# Binding a fungal A/B barrel protein, substitution by substitution

Our target is a stress-response A/B barrel domain-containing protein from the Leotiomyceta fungi. The site is a mostly helical surface, mixing nonpolar and charged side chains, together with parts of the neighbouring strands.

Here is the target sequence: MPVYHIVLFRLKEGVTPAQLSAFSETAKGMVGKIPGLISLECGKPLPICLPRAHGFDMGLVAVLEKSDTVATYAIHPAHLEVHKLREELCDETLAYDLEF

And here is our starting design, a 94-residue minibinder: NFAFPGGVYTAEDAEADERAEARAGFSPEERELLRQIRRFLAQLERLAARGGSRARMKQIRRQLKELFRRLAALQPKPSPSMLRQGARLAQFIH

Predicted starting complex, target first:
């Protein structure tokens, strides 16, 4: 069963569009490097969602081949680099993995 | 369940993984890194279960990332032992 790996972020104050773009490019660059990572997109919530988004102002959705891929993804150097960047830019995350 | 059928990684699981690593021919350096990884994951899991210091948990996550990076640089063969540590890490790093 493939998996949606979903992460919502609360950005730190003062994070710029350039910083977000650099993060997004680095995160998308994991596709092709991590076995079983099929696709990845990230972006901002639609403006209509903001009043109910509880301060989460960026999101990421990755498609993983199967549930074991979550463990492979977690320890991969490419993901560890992305996570380091995330910790610099974000105050809080909400993560959720679901099979489809 | 990524972690384990029972949902918790035990000392018995750690002993079994250490024996499997030895039988699989992991180098002394790889085995020492995995031992440290298991120790830090155990600390992180205990802190999470007790509602422990967020600052301490963040420090341990940084240490784990460095240990996994060093392990990956040795290019170990994929193994169930490494996959189990990855499943544990995934609970705290996403």
């Amino acid at each position: 069963m493939p998996v949606y790996h979903i992460v919502l972020f609360r950005l730190k104050e003062g994070v710029t569009p350039a910083q977000l773009s650099a993060f997004s490019e680095t995160a998308k660059g994991m596709v092709g490097k991590i076995p079983g990572l099929i696709s990845l997109e990230c972006g901002k919530p639609l403006p209509i969602c903001l009043p109910r988004a509880h301060g989460f102002d960026m999101g990421l959705v990755a498609v993983l081949e199967k549930s074991d891929t979550v463990a492979t993804y977690a320890i991969h150097p490419a993901h560890l680099e992305v996570h380091k960047l995330r910790e610099e830019l974000c105050d809080e995350t909400l993560a959720y993995d679901l099979e489809f | 369940n990524f972690a384990f059928p029972g949902g918790v990684y035990t000392a018995e699981d750690a002993e079994a993984d250490e024996r499997a690593e030895a039988r699989a021919g992991f180098s002394p350096e790889e085995r020492e890194l995995l031992r440290q990884i298991r120790r830090f994951l155990a600390q992180l899991e205990r802190l999470a279960a007790r509602g422990g210091s967020r600052a301490r948990m963040k420090q341990i996550r940084r240490q784990l990332k460095e240990l996994f990076r060093r392990l990956a640089a040795l290019q170990p063969k994929p193994s169930p032992s490494m996959l189990r540590q990855g499943a544990r890490l995934a609970q705290f790093i996403h």

Every structure and outcome we discuss is computed, with no confirmation by experiment.

At the outset, the binder's third helix rests on target I75, P77, L80 and H83 and forms salt bridges with target E87. Its fourth helix covers target A71, A74 and I75, and its tail reaches target H83 and A95. Each round changes the best binder so far, which we call the parent.

## Round 1: A87G

We begin in the fourth helix with A87G, where the alanine only grazes target A71. The substitution is predicted to be very harmful, and no reliable pose emerges. So light a contact hardly explains this, but glycine's flexibility may destabilize the helix.

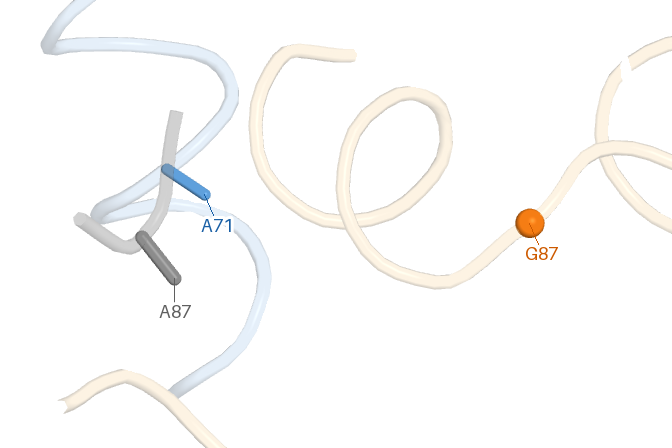
A87G near target A71, overlaid on the parent's pose, with the old side chain gray, the new residue orange and the target blue. Each close-up shows one of several predicted models, with close polar atoms joined by dashes; the discussion ignores those that don't recur across predictions.

## Round 2: I93Y

Next comes I93Y, in the tail, where isoleucine lies against target H83. By the model, this variant is far less likely to bind. It cannot be placed with confidence, perhaps because a long aromatic side chain fits poorly where a compact one sits.

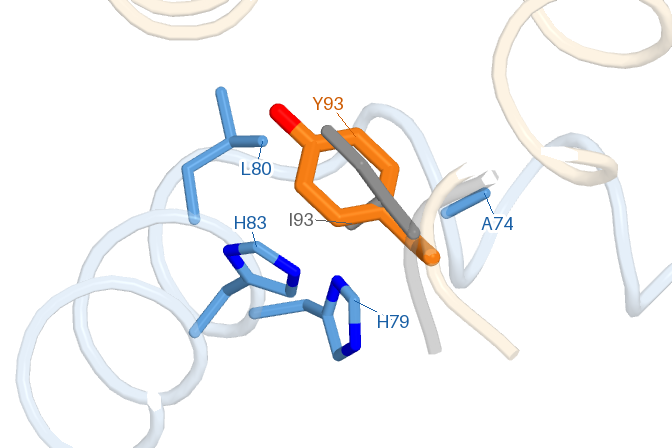
I93Y with target A74, H79, L80 and H83.

## Round 3: A90I+I93N

A90I+I93N replaces a fourth-helix alanine that brushes target V70 and A74, along with the isoleucine on target H83. The modelled interaction gets much weaker, leaving no dependable pose. Crowding at binder position 90 or lost nonpolar contact at 93 could each be responsible.

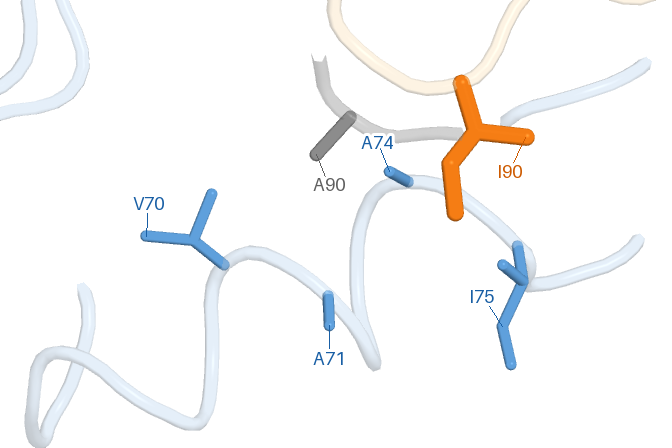
A90I with target V70, A71, A74 and I75.

## Round 4: L89T

With L89T, we change a fourth-helix leucine resting on target A74 and I75. This is predicted to be severely damaging, and the binder's placement becomes uncertain. Threonine is shorter, more polar and less suited to helices, so both packing and folding may suffer.

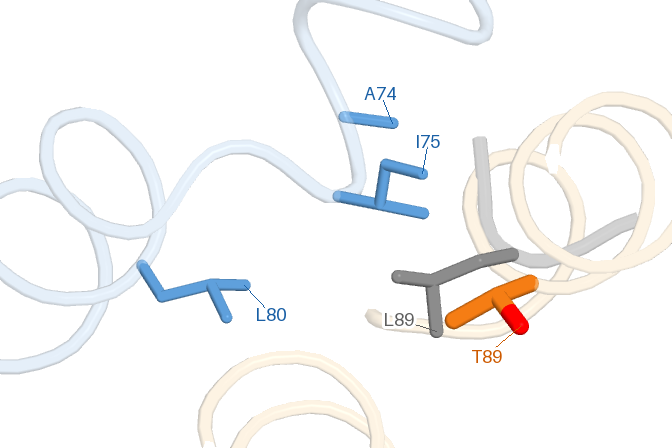
L89T overlaid on the parent's pose, with target A74, I75 and L80.

## Round 5: G86V

G86V adds a side chain where the fourth helix skims target A71, A74 and I75. Binding becomes far less likely, according to the model, which finds no convincing arrangement. Glycine probably allows a close approach that valine obstructs.

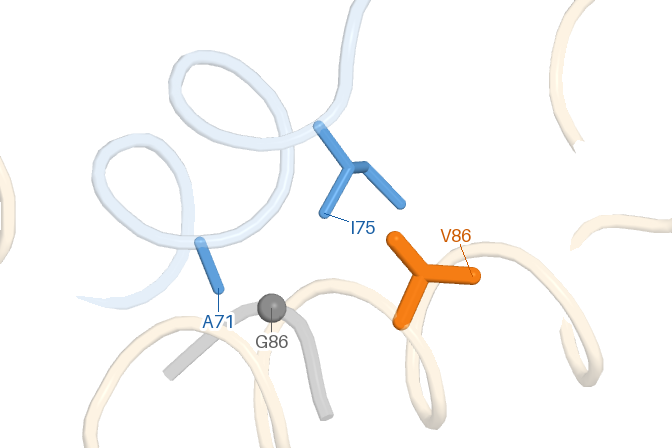
G86V overlaid on the parent's pose, with target A71 and I75.

## Round 6: F68I+R69E

We move to the third helix for F68I+R69E. The phenylalanine sits on target I75, while the arginine lightly touches target L80 and E81. The pair is predicted to be helpful, and this variant becomes the parent.

Binder I68 contacts target I75 and L80, and binder E69 forms a salt bridge with target K84, despite lying near the negative target E81. The new charge pairing may outweigh that repulsion, though we cannot credit either substitution alone.

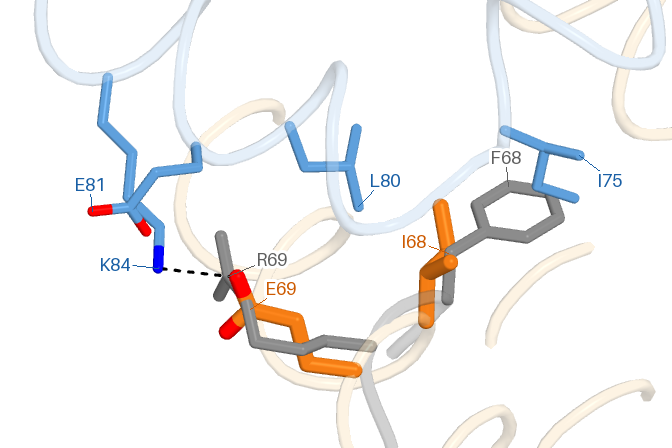
F68I+R69E with target I75, L80, E81 and K84.

## Round 7: L83T+G86Q

Back in the fourth helix, L83T+G86Q changes a leucine now touching target D68 and A71, and the glycine beside target A71, A74 and I75. The predicted effect is very harmful, with no trustworthy pose. Glutamine may obstruct the approach, and losing the leucine may add to the cost.

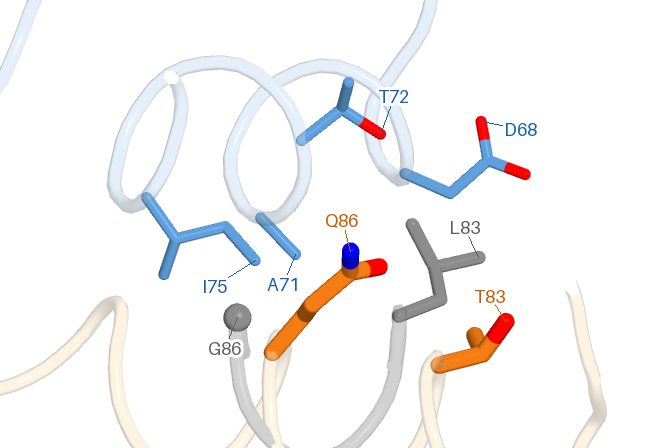
L83T+G86Q with target D68, A71, T72 and I75.

## Round 8: K65V

Now consider K65V. This third-helix lysine lies against target L80 and K84, hydrogen-bonds to target H83 and forms a salt bridge with target E87. The modelled interaction gets stronger, and we carry the substitution forward.

Valine keeps only the contact with target L80, while binder R62 picks up a salt bridge with target E87. A compact nonpolar group plausibly suits the leucine, and the lysine's charge may be dispensable when a neighbour can supply one.

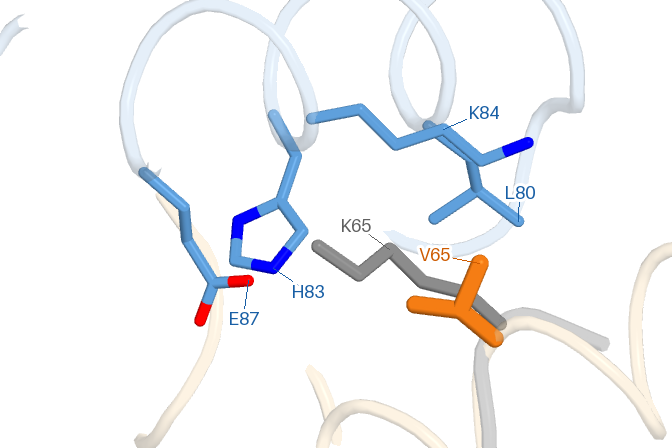
K65V with target L80, H83, K84 and E87.

## Round 9: G86M+I93L

G86M+I93L alters the glycine facing target A71, A74 and I75 and the isoleucine on target H83. The model makes this variant much less likely to bind and cannot settle its position. Methionine may be too bulky, so we cannot tell whether leucine alone would be acceptable.

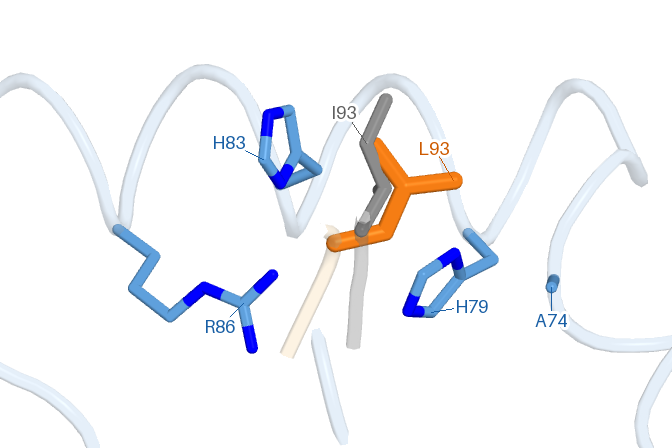
I93L with target A74, H79, H83 and R86.

## Round 10: I68F+M82A

I68F+M82A restores phenylalanine where isoleucine touches target I75 and L80, and shortens a fourth-helix methionine that grazes target I75. The combination is predicted to be advantageous and gives us a new parent.

Binder F68 rests on target I75, which binder A82 only brushes. Elsewhere, binder P78 gains contact with that isoleucine as binder L89 loses it, and binder H94 now lies against target V7. The binder may be settling differently, but neither substitution is tested alone.

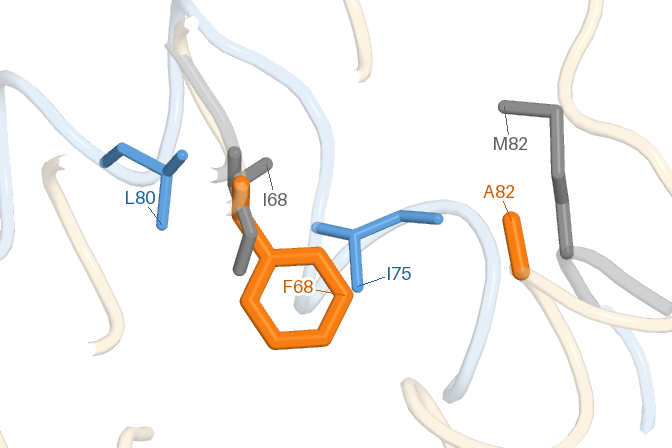
I68F+M82A with target I75 and L80.

## Round 11: G86T+I93H

G86T+I93H puts polar residues in place of the glycine near target A71, A74 and I75 and the isoleucine against target H83. The modelled interaction weakens sharply, and no credible pose remains. Crowding at the glycine and a poorer fit in the tail are both plausible.

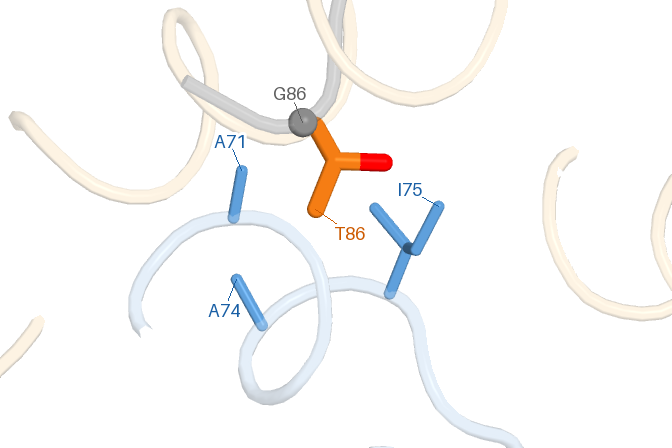
G86T overlaid on the parent's pose, with target A71, A74 and I75.

## Round 12: V65W+H94S

In V65W+H94S, we replace the valine on target L80 and the terminal histidine, which touches target V7 and A95 and makes backbone hydrogen bonds with target H5 and H79. Together they are predicted to be highly damaging.

Yet tryptophan reaches target L80, H83 and E87. Serine keeps target H5 and V7 and hydrogen-bonds to target T93, but loses target H79 and A95. Those losses or tryptophan's bulk may be to blame.

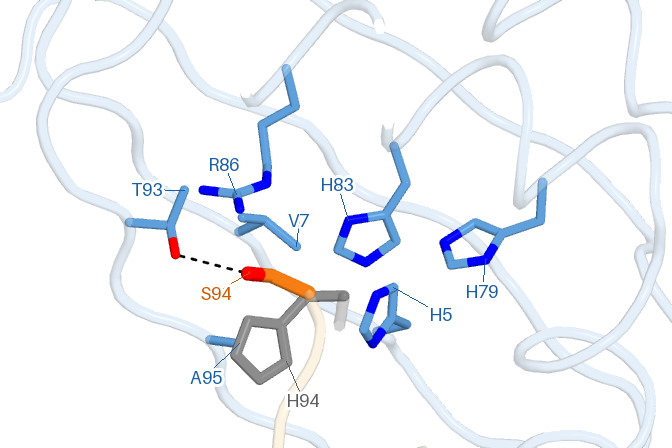
H94S with target H5, V7, H79, H83, R86, T93 and A95.

## Round 13: E69L+H94Q

E69L+H94Q changes that same histidine on the target's strands, plus the glutamate that touches target L80 and pairs with target K84 near E81. The pair is predicted to be harmless, without clear gain, so the parent stays.

Leucine rests on target P77 and L80, and binder E66 takes over the bridge to target K84, which may compensate. Glutamine preserves the histidine's contacts and adds a hydrogen bond to target T93.

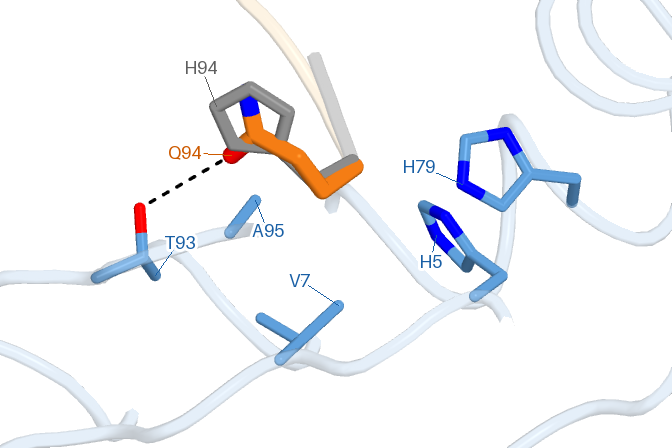
H94Q with target H5, V7, H79, T93 and A95.

## Round 14: K58D+H94P

K58D+H94P replaces a third-helix lysine, lying on target E87 near the positive target K12, and the histidine contacting target H5, V7, H79 and A95. The modelled interaction is essentially unchanged, and we keep the parent.

Aspartate sits near the like-charged target E87, which loses its bridge to binder R61. Proline retains target V7 and A95 and the backbone bond with target H79. Apparently neither that bridge nor the histidine ring is essential.

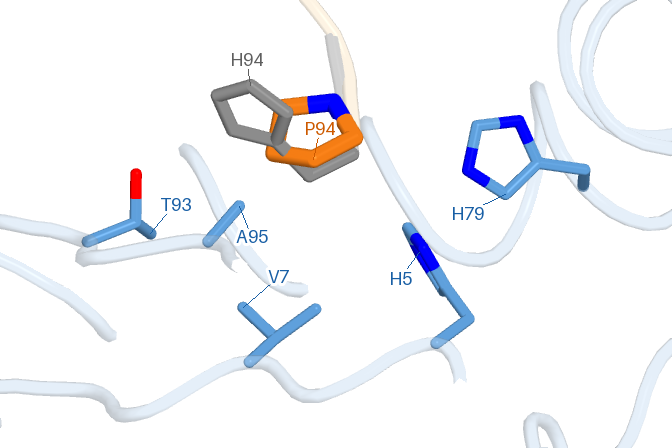
H94P with target H5, V7, H79, T93 and A95.

## Round 15: G86L+H94L

G86L+H94L places leucines at the glycine skimming target A71, A74 and I75 and the histidine on target V7 and A95. By the model, binding is far less likely.

The pose shifts: binder L86 only grazes target I75, and binder L94 moves onto target V70, Y73 and A74. Binder P78 and L83 lose contact with target I75 and T72, respectively. Bulk at the glycine may displace the helix, although the tail could contribute.

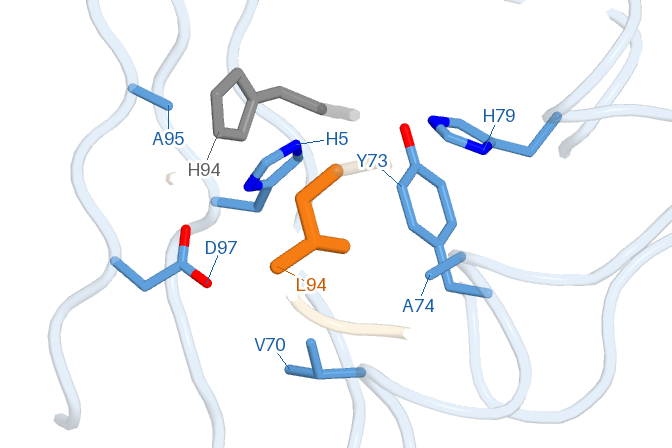
H94L with target H5, V70, Y73, A74, H79, A95 and D97.

## Round 16: H94Q

Here H94Q stands alone, replacing the histidine that contacts target H5, V7, H79 and A95. It is predicted to be tolerated, about level with the parent, which we retain. Glutamine keeps those contacts, adding packing against target H5 and a hydrogen bond to target T93. That bond may merely replace one with water.

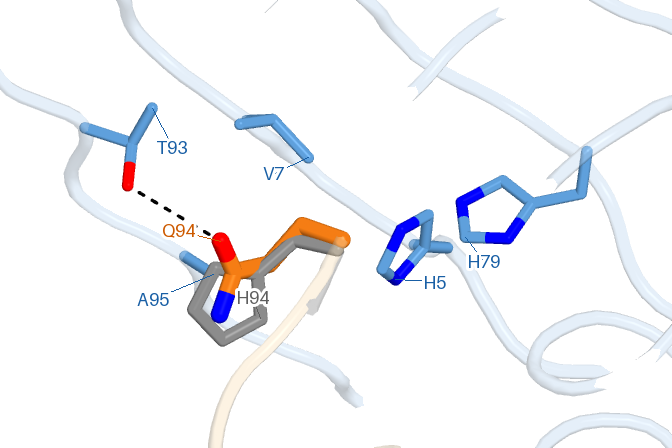
H94Q alone, with target H5, V7, H79, T93 and A95.

## What this target wants from a binder

The best design comes from round 10 and is far more likely to bind than the start, by the model. It carries K65V+R69E+M82A: NFAFPGGVYTAEDAEADERAEARAGFSPEERELLRQIRRFLAQLERLAARGGSRARMKQIRRQLVELFERLAALQPKPSPSALRQGARLAQFIH

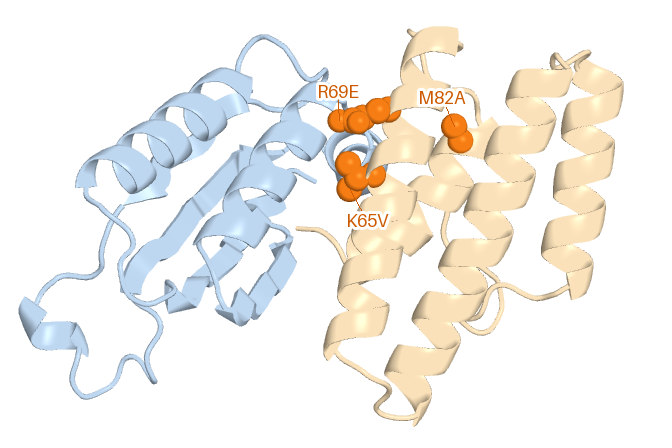
The final complex, with the target pale blue, the binder pale orange and side chains differing from the start as orange spheres.

The predictions favor nonpolar cover for the target's helical surface: binder V65 on target L80, binder F68 and P78 on target I75, and binder L83 on target A71 and T72. Alongside, binder arginines pair with target E87 and E92, and a glutamate with target K84, though which residue supplies a charge seems flexible.

In the binder's fourth helix and tail, they favor keeping G86, A87, L89 and I93. Every variant replacing G86 or I93 fares much worse, although only G86V and I93Y are tested alone. Binder position 94 accepts histidine, glutamine or, in a paired change, proline, all retaining target V7, H79 and A95.

So the predictions steer us away from any side chain at binder position 86, glycine at 87, threonine at 89, and giving up the branched, nonpolar isoleucine at 93.